The starting design was a helical minibinder of 66 residues, modelled with its second and third helices against a patch of helices and loops on a nicotinamidase-related amidase from Pseudomonadota.

Target sequence: MTLHQFDHDIDPGRTALVLIECQNEWLAPDGKLQLVIEDRPQFERAAKGALTLLQLARDAQMSVAHVGLRFAEGHPEMGAGGFGLRGAIKQFGTFPSASPASEFAPGFTPRTGEFVVRGRVGGSAFAGSNLDIWLRNNAIDTVILAGFALHVCVESSLRAAHDLGYFSYVAQDATAAFNSAQRKHVLDDVVPHFGKALSNANLQSLLSTFQELSA

Starting binder sequence: SSGNTAFAKKYPQLSKILRRTVAEYRERNKDLPEKEQKDGIASMIEYFLGVNGDEEDAKSALEDVD

Predicted structure:
């Protein structure tokens, strides 16, 4: 029997938790993105897991980046919209900047010293945004990706982080897809090509060990 | 809409969200031809239900927002 292993030690001083779209549009009972959730228990577990993960990161003094979506009135950033994610954003009118729907959900309010990413207008947290330069300027080489949706914005961000040279983890307890088949595919078939899945329990154990060795 | 459809009875919270979303869509697009608005609403319901939703749920959802 082989225990879960990491080829790379997680150093909290060189690691950032990247929370993707922990906003009311997903997490409030009246959020529009509630409409696309098929596997609701998975989503509910992931939301709770993301709160736990955020607390773990804060307790370890790990860098935290908050990545949301926020569009001007009429969603001009999406242009005419088109098909796919940009089309859906424009058509549903999600994440309007003047709405509580775009605010970070209770429990996910950014704290002083945590970074709120700007400029993102697409599926990847990196696309058009200031995330990459902030990570590099703060000597971060490892990212833990959490949030929604696992098979859309989290996966896009995983692939981008890998191509940019980060050691990339997907927080399996803090991410959700619309359904279980999508989740299984991403975790089993996609993640191993670009990074590793990471449980909250495993991270907690690694952080506890790190603190003891650093004492 | 009435919120008195099979969809609304099966999924009362989702019905509430969908009716609001469609009402906002209609307001944003009130200058488009009625057919274009209807096509957009049908497309939203198709996306919402995905390929996994059944035809009866889709028809009831469309009636719910009408």
């Amino acid at each position: 029997m082989t225990l879960h292993q990491f080829d790379h030690d997680i150093d909290p001083g060189r690691t950032a938790l990247v929370l993707i779209e922990c906003q009311n549009e997903w997490l409030a009972p009246d959020g529009k993105l509630q409409l696309v959730i098929e596997d609701r228990p998975q989503f509910e577990r992931a939301a709770k897991g993301a709160l736990t993960l955020l607390q773990l990161a804060r307790d370890a003094q790990m860098s935290v980046a908050h990545v949301g979506l926020r569009f001007a009135e009429g969603h001009p950033e999406m242009g005419a919209g088109g098909f796919g994610l940009r089309g859906a954003i424009k058509q549903f009118g999600t994440f309007p900047s003047a709405s509580p729907a775009s605010e970070f959900a209770p429990g996910f309010t950014p704290r002083t010293g945590e970074f709120v990413v700007r400029g993102r207008v697409g599926g990847s947290a990196f696309a058009g945004s200031n995330l990459d330069i902030w990570l590099r300027n703060n000597a971060i080489d490892t990212v833990i990706l959490a949030g929604f949706a696992l098979h859309v914005c989290v996966e896009s961000s995983l692939r981008a982080a890998h191509d940019l040279g980060y050691f990339s983890y997907v927080a399996q307890d803090a991410t959700a897809a619309f359904n279980s088949a999508q989740r299984k595919h991403v975790l089993d078939d996609v993640v191993p090509h670009f990074g590793k899945a990471l449980s909250n329990a495993n991270l907690q154990s690694l952080l506890s060990t790190f603190q003891e060795l650093s004492a | 809409s009435s919120g008195n459809t099979a969809f609304a009875k099966k999924y009362p919270q989702l019905s509430k969200i969908l009716r609001r979303t469609v009402a906002e869509y209609r307001e944003r697009n009130k200058d488009l031809p009625e057919k274009e608005q209807k096509d957009g609403i049908a497309s939203m319901i198709e996306y919402f239900l995905g390929v996994n939703g059944d035809e009866e749920d889709a028809k009831s959802a469309l009636e719910d927002v009408d």

All structures and outcomes were computed, with each effect derived by comparing predicted interfaces, and none was measured.

Binder Leu14, Ile17, Leu18 and Phe48 gathered around target Leu35, while binder Thr21, Met44 and Tyr47 lay against target Phe92. Binder Gln13, Arg20 and Arg28 hydrogen-bonded to the target backbone, and binder Glu24 formed a salt bridge with target Lys32. This design was the first baseline.

With Q13F+R20K, the binder was predicted to grip the target far more loosely than the baseline. Binder Gln13 and Arg20 had hydrogen-bonded to the backbone of target Pro29 and Asp30, respectively. A phenylalanine side chain cannot make such a bond and lysine has fewer donors than arginine, but no reliable pose emerged to confirm either explanation.

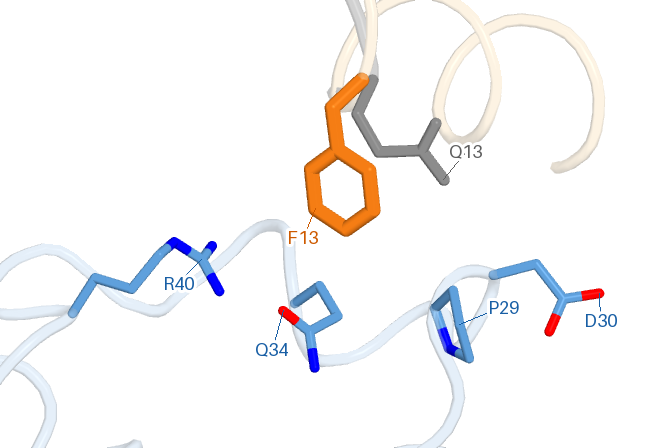
Q13F near target Pro29 and Asp30, with the old side chain gray, the new one orange and target residues blue. In every panel, a dashed line is a polar contact in that particular model; the discussion ignores those that don't recur across predictions.

For T21D+G40L, predicted binding deteriorated sharply, and the binder could not be placed with confidence. Binder Thr21 had rested against target Lys32 and Phe92, and the backbone of binder Gly40 had bonded to target Gln91. Burying a carboxylate beside an aromatic ring may have been costly.

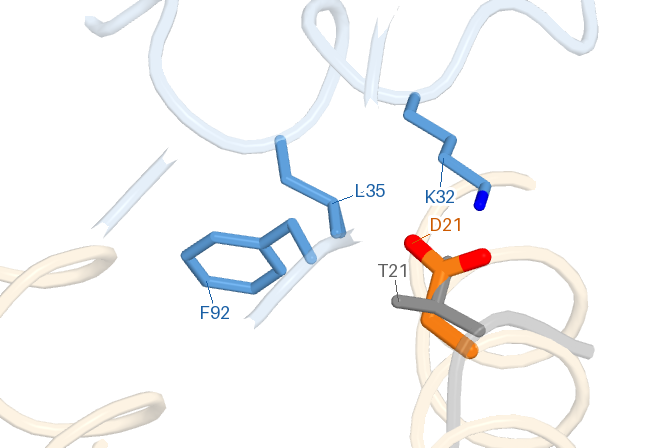
T21D with target Lys32, Leu35 and Phe92.

R20Y+M44H rendered the binder much less potent in predicted binding, again leaving its position uncertain. The mutations replaced the binder arginine that bonded to target Asp30 and put a polar ring where flexible methionine had fitted against target Gln91 and Phe92. Either could have been responsible.

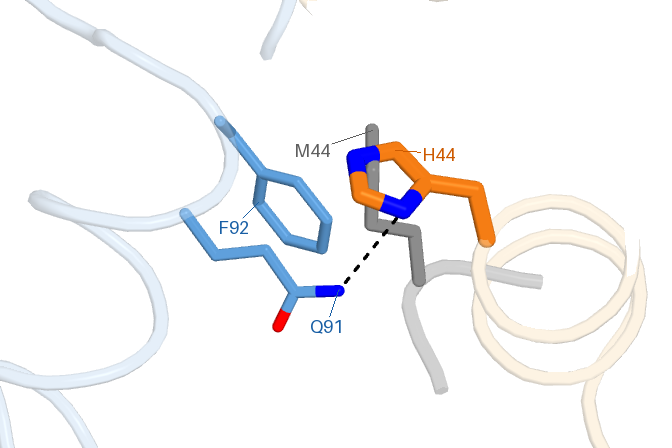
M44H with target Gln91 and Phe92.

L14W+S43L loosened the modelled grip. Binder Trp14 kept leucine's contact with target Leu35 but lost that with Gln34, and binder Leu43, like the serine before it, only grazed target Gln91. The added hydrophobic bulk thus found no new partner.

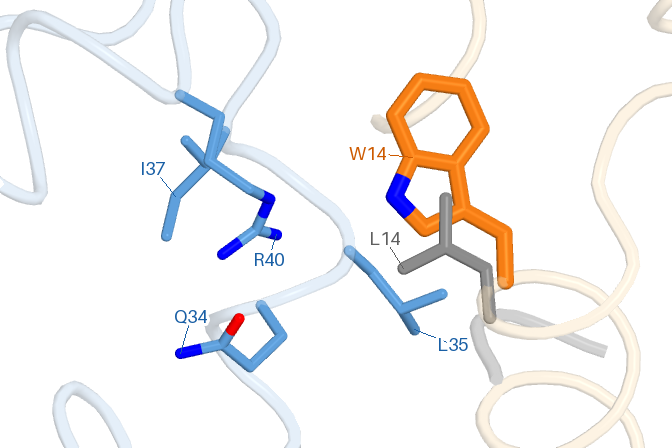
L14W with target Gln34, Leu35, Ile37 and Arg40.

With S43E+F48L, predicted binding improved, and both mutations entered the baseline. The longer binder Glu43 reached target Gln91 and hydrogen-bonded to it, while binder Leu48 touched target Phe92 as well as Leu35. These gains apparently outweighed the lost contacts of binder Thr21 with target Lys32 and binder Tyr47 with target Val36.

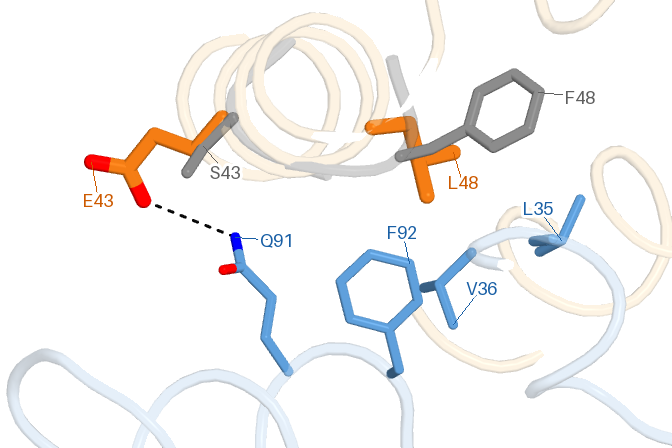
F48L and S43E with target Leu35, Val36, Gln91 and Phe92.

Q13W+M44W made the binder less potent in the prediction. Binder Trp13 traded the backbone bond to target Pro29 for contact with target Arg40. Binder Trp44 extended to target Gly87 and Ala88 and bonded to Gln91. Although further contacts appeared elsewhere, binder Tyr47 left target Phe92 and binder Leu48 left target Leu35, suggesting that the large rings disturbed the central packing.

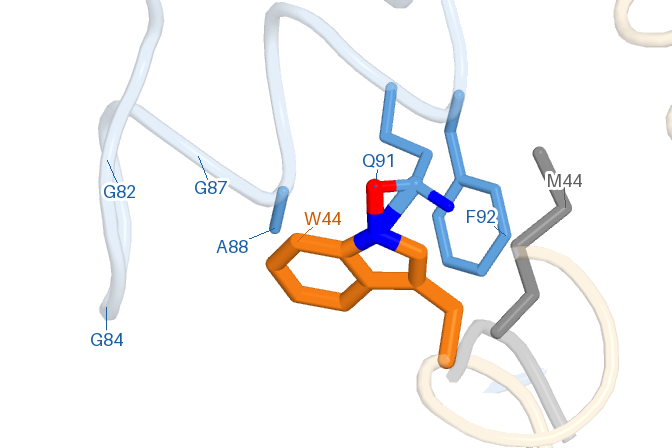
M44W with target Gly87, Ala88, Gln91 and Phe92.

Given L14H+G40L, the binder was expected to hold the target more loosely. Binder His14 touched target Leu35 alone, and binder Ile17 also lost target Gln34. Binder Leu40 preserved the backbone bond to target Gln91. Since G40L here allowed a pose, T21D seemed the likelier cause of the earlier collapse, although the baselines differed.

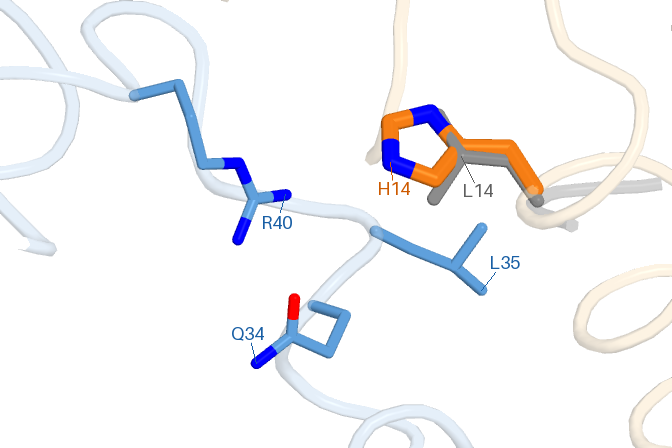
L14H with target Gln34, Leu35 and Arg40.

For Y25W+Y47F, computed binding was essentially unchanged, and the baseline was kept. Binder Trp25 still lay against target Gln91, and binder Phe47 against target Ala88 and Phe92. The rings, more than the tyrosine hydroxyls, appeared to supply these contacts.

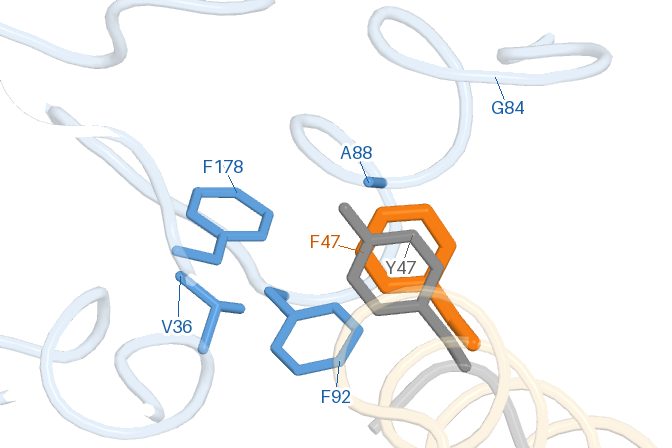
Y47F with target Val36, Ala88 and Phe92.

I17V+Y25L lowered the predicted potency. Binder Val17 retained target Asp30, Lys32 and Leu35 but no longer reached Gln34, and binder Leu25 hardly met target Gln91. Both side chains were smaller and probably covered the surface less fully.

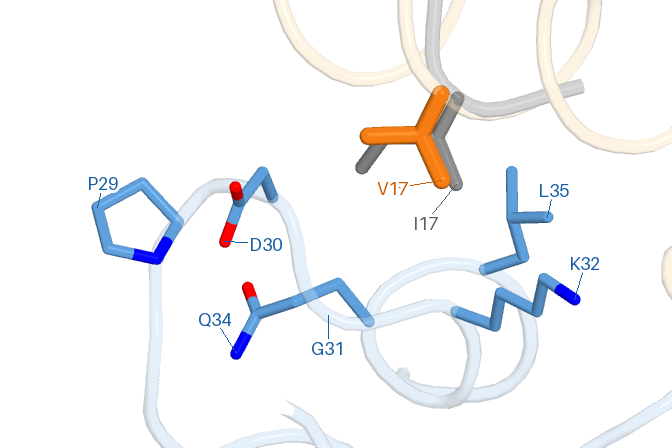
I17V with target Asp30, Lys32, Gln34 and Leu35.

With T21H+N52M, the predicted grip was far weaker, and no dependable pose was found. Histidine may have fitted poorly where the small binder Thr21 met target Phe92. Methionine, meanwhile, could not reproduce the hydrogen bonds from binder Asn52 to the backbone of target Leu35, Val36 and Glu38.

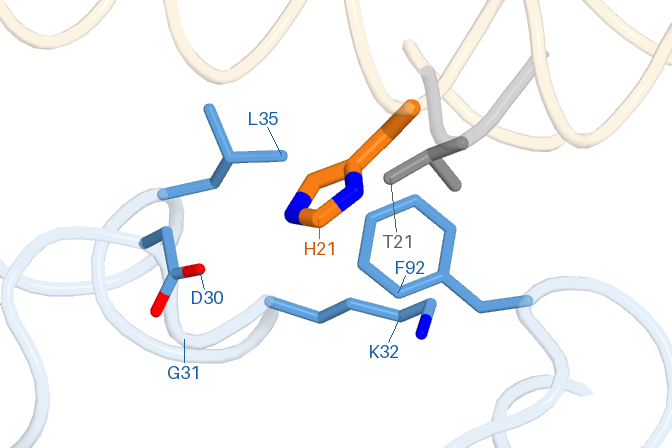
T21H with target Lys32, Leu35 and Phe92.

For L14I+R20F, modelled binding deteriorated. Binder Ile14 kept target Leu35 but not Gln34. Binder Phe20 settled against target Lys32 and gave up the backbone bond to Asp30, for which nonpolar contact was perhaps a poor substitute.

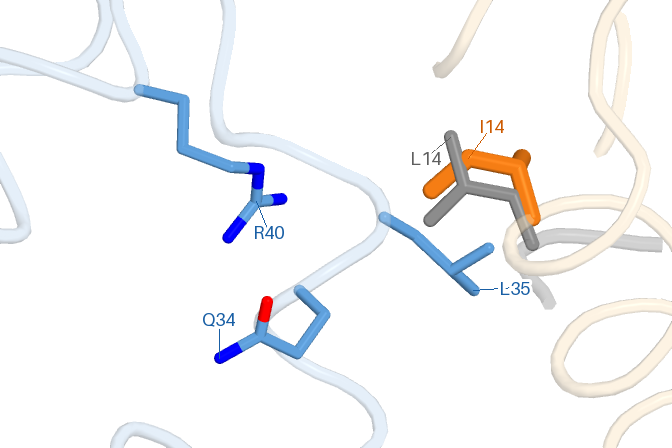
L14I with target Gln34, Leu35 and Arg40.

R28E+V51P left the binder far less potent by prediction, with no trustworthy placement. Binder Arg28 had sat near the like charge of target Lys32, but it also donated hydrogen bonds to the backbone of target Lys90 and Gln91, which glutamate cannot do. Proline may also have distorted the third helix where binder Val51 met target Val36 and Phe178.

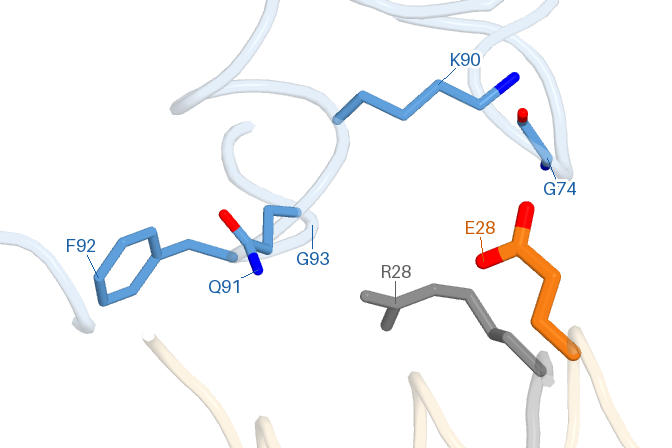
R28E, laid onto the baseline pose, with target Lys90, Gln91 and Phe92.

Once M44F+L48V was introduced, the computed grip slackened. Binder Phe44 kept target Phe92 but lost Gln91, while the smaller binder Val48 still touched target Leu35 and Phe92. A rigid ring may have followed this surface less well than methionine.

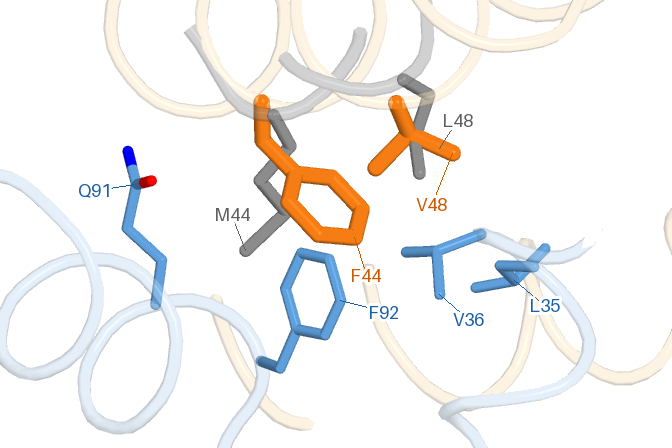
L48V and M44F with target Leu35, Val36, Gln91 and Phe92.

With R20S+Y47Q, predicted binding declined. Binder Ser20 made no lasting contact, and binder Gln47 exchanged packing against target Ala88 and Phe92 for a hydrogen bond to Gln91. Binder Thr21 also shifted from target Phe92 to Lys32, and binder Tyr25 lost target Gln91. The new bond apparently did not repay these losses.

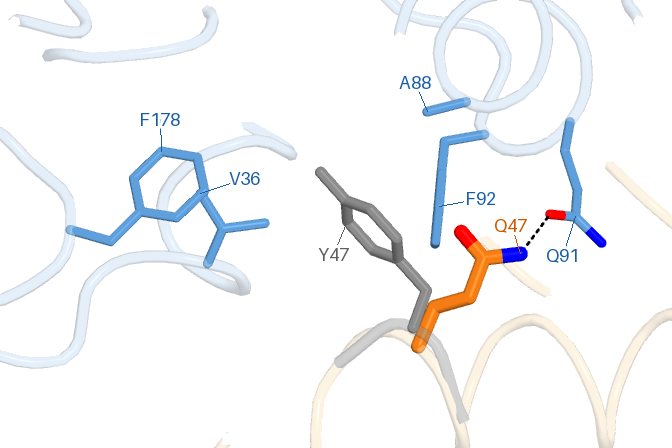
Y47Q with target Ala88, Gln91 and Phe92.

L14V+M44L greatly reduced the predicted potency. The short binder Val14 lost target Gln34 and only brushed Leu35, whereas binder Leu44 kept methionine's partners, target Gln91 and Phe92. Thinner packing around target Leu35 may have contributed, but the contacts did not fully explain so large a drop.

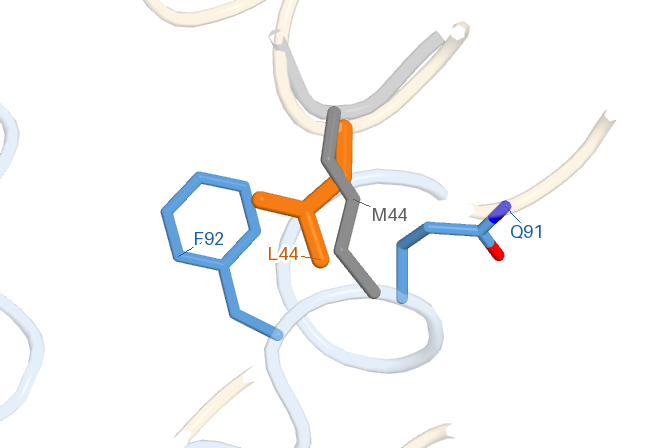
M44L with target Gln91 and Phe92.

With N52T+G53L, the binder was predicted to grip more tightly, and this design became the baseline. Of asparagine's backbone bonds, binder Thr52 kept only that to target Leu35, but it added Ile37 to its packing against target Val36 and Glu38. Threonine may have suited this partly nonpolar stretch by offering both a hydroxyl and a methyl group. Binder residue 53 made no persistent contact before or after, so any effect of it was presumably indirect.

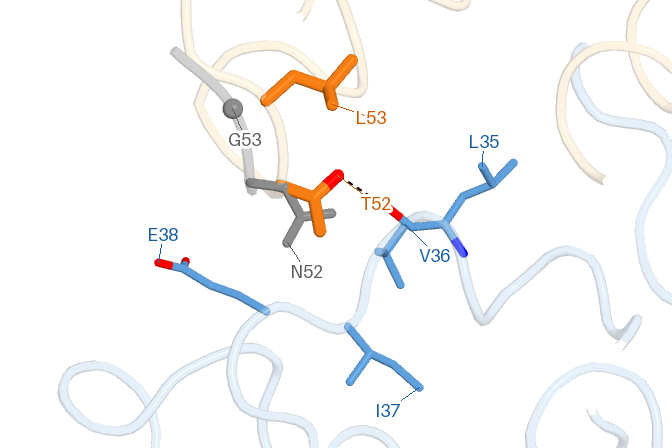
N52T and G53L with target Leu35, Val36, Ile37 and Glu38.

For L14Y+L49K, predicted binding improved, and both mutations were retained. Binder Tyr14 lost target Gln34, as had every replacement at this position, but it alone both packed against target Leu35 and hydrogen-bonded to its backbone, a plausible source of the gain. Binder Thr21 regained target Lys32. Binder Lys49, like the leucine it replaced, had no stable target partner, and its contribution was not isolated.

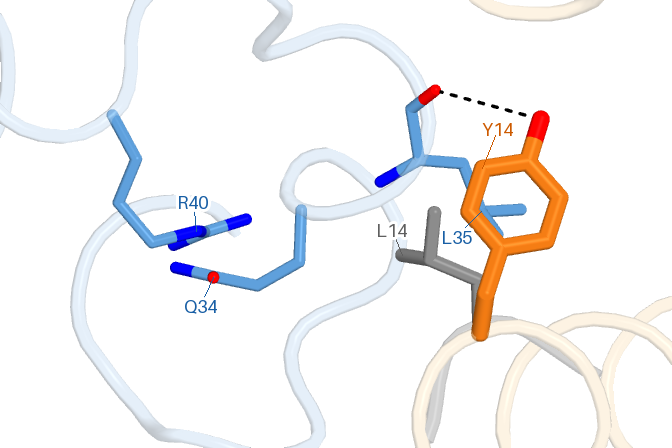
L14Y with target Gln34, Leu35 and Arg40.

This last design, carrying L14Y+S43E+F48L+L49K+N52T+G53L, was the best overall. It had a confidently modelled interface and was predicted to bind far better than the starting design.

Final binder sequence: SSGNTAFAKKYPQYSKILRRTVAEYRERNKDLPEKEQKDGIAEMIEYLKGVTLDEEDAKSALEDVD

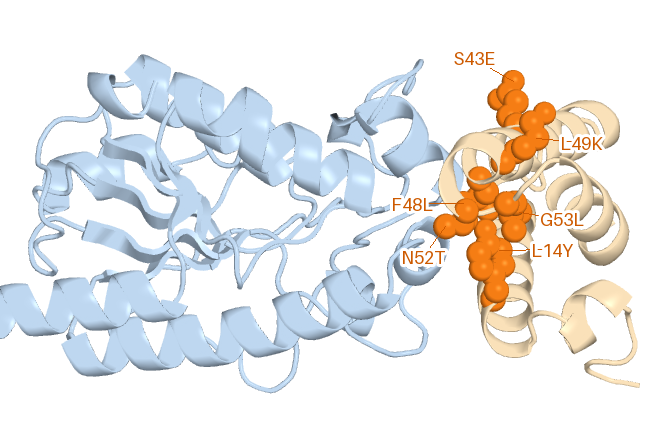
The final complex, with the target pale blue, the binder pale orange and side chains that differ from the start as orange spheres.

Because mutations came in pairs, the preferences at single positions remained inferences. The predictions favored a close nonpolar fit around target Leu35 and Phe92, supplied by binder Ile17, Leu18, a small Thr21, a flexible Met44, an aromatic residue at 47 and Leu48. Binder Val51 extended this patch to target Val36 and Phe178. At binder positions 14 and 52, they favored tyrosine and threonine, which combined packing with hydrogen bonds to the backbone of target Leu35.

Around this core, they favored keeping binder Gln13, Arg20 and Arg28 as donors to the target backbone, along with the salt bridges from binder Arg20 to target Asp30 and binder Glu24 to target Lys32. Binder Glu43 was carried forward, although its bond to target Gln91 was not evident in the final model. The predictions disfavored designs that replaced those donors or binder Met44, shortened binder residues 14 or 17, put a charge or ring at 21, removed the ring at 25 or 47, or placed proline in the third helix.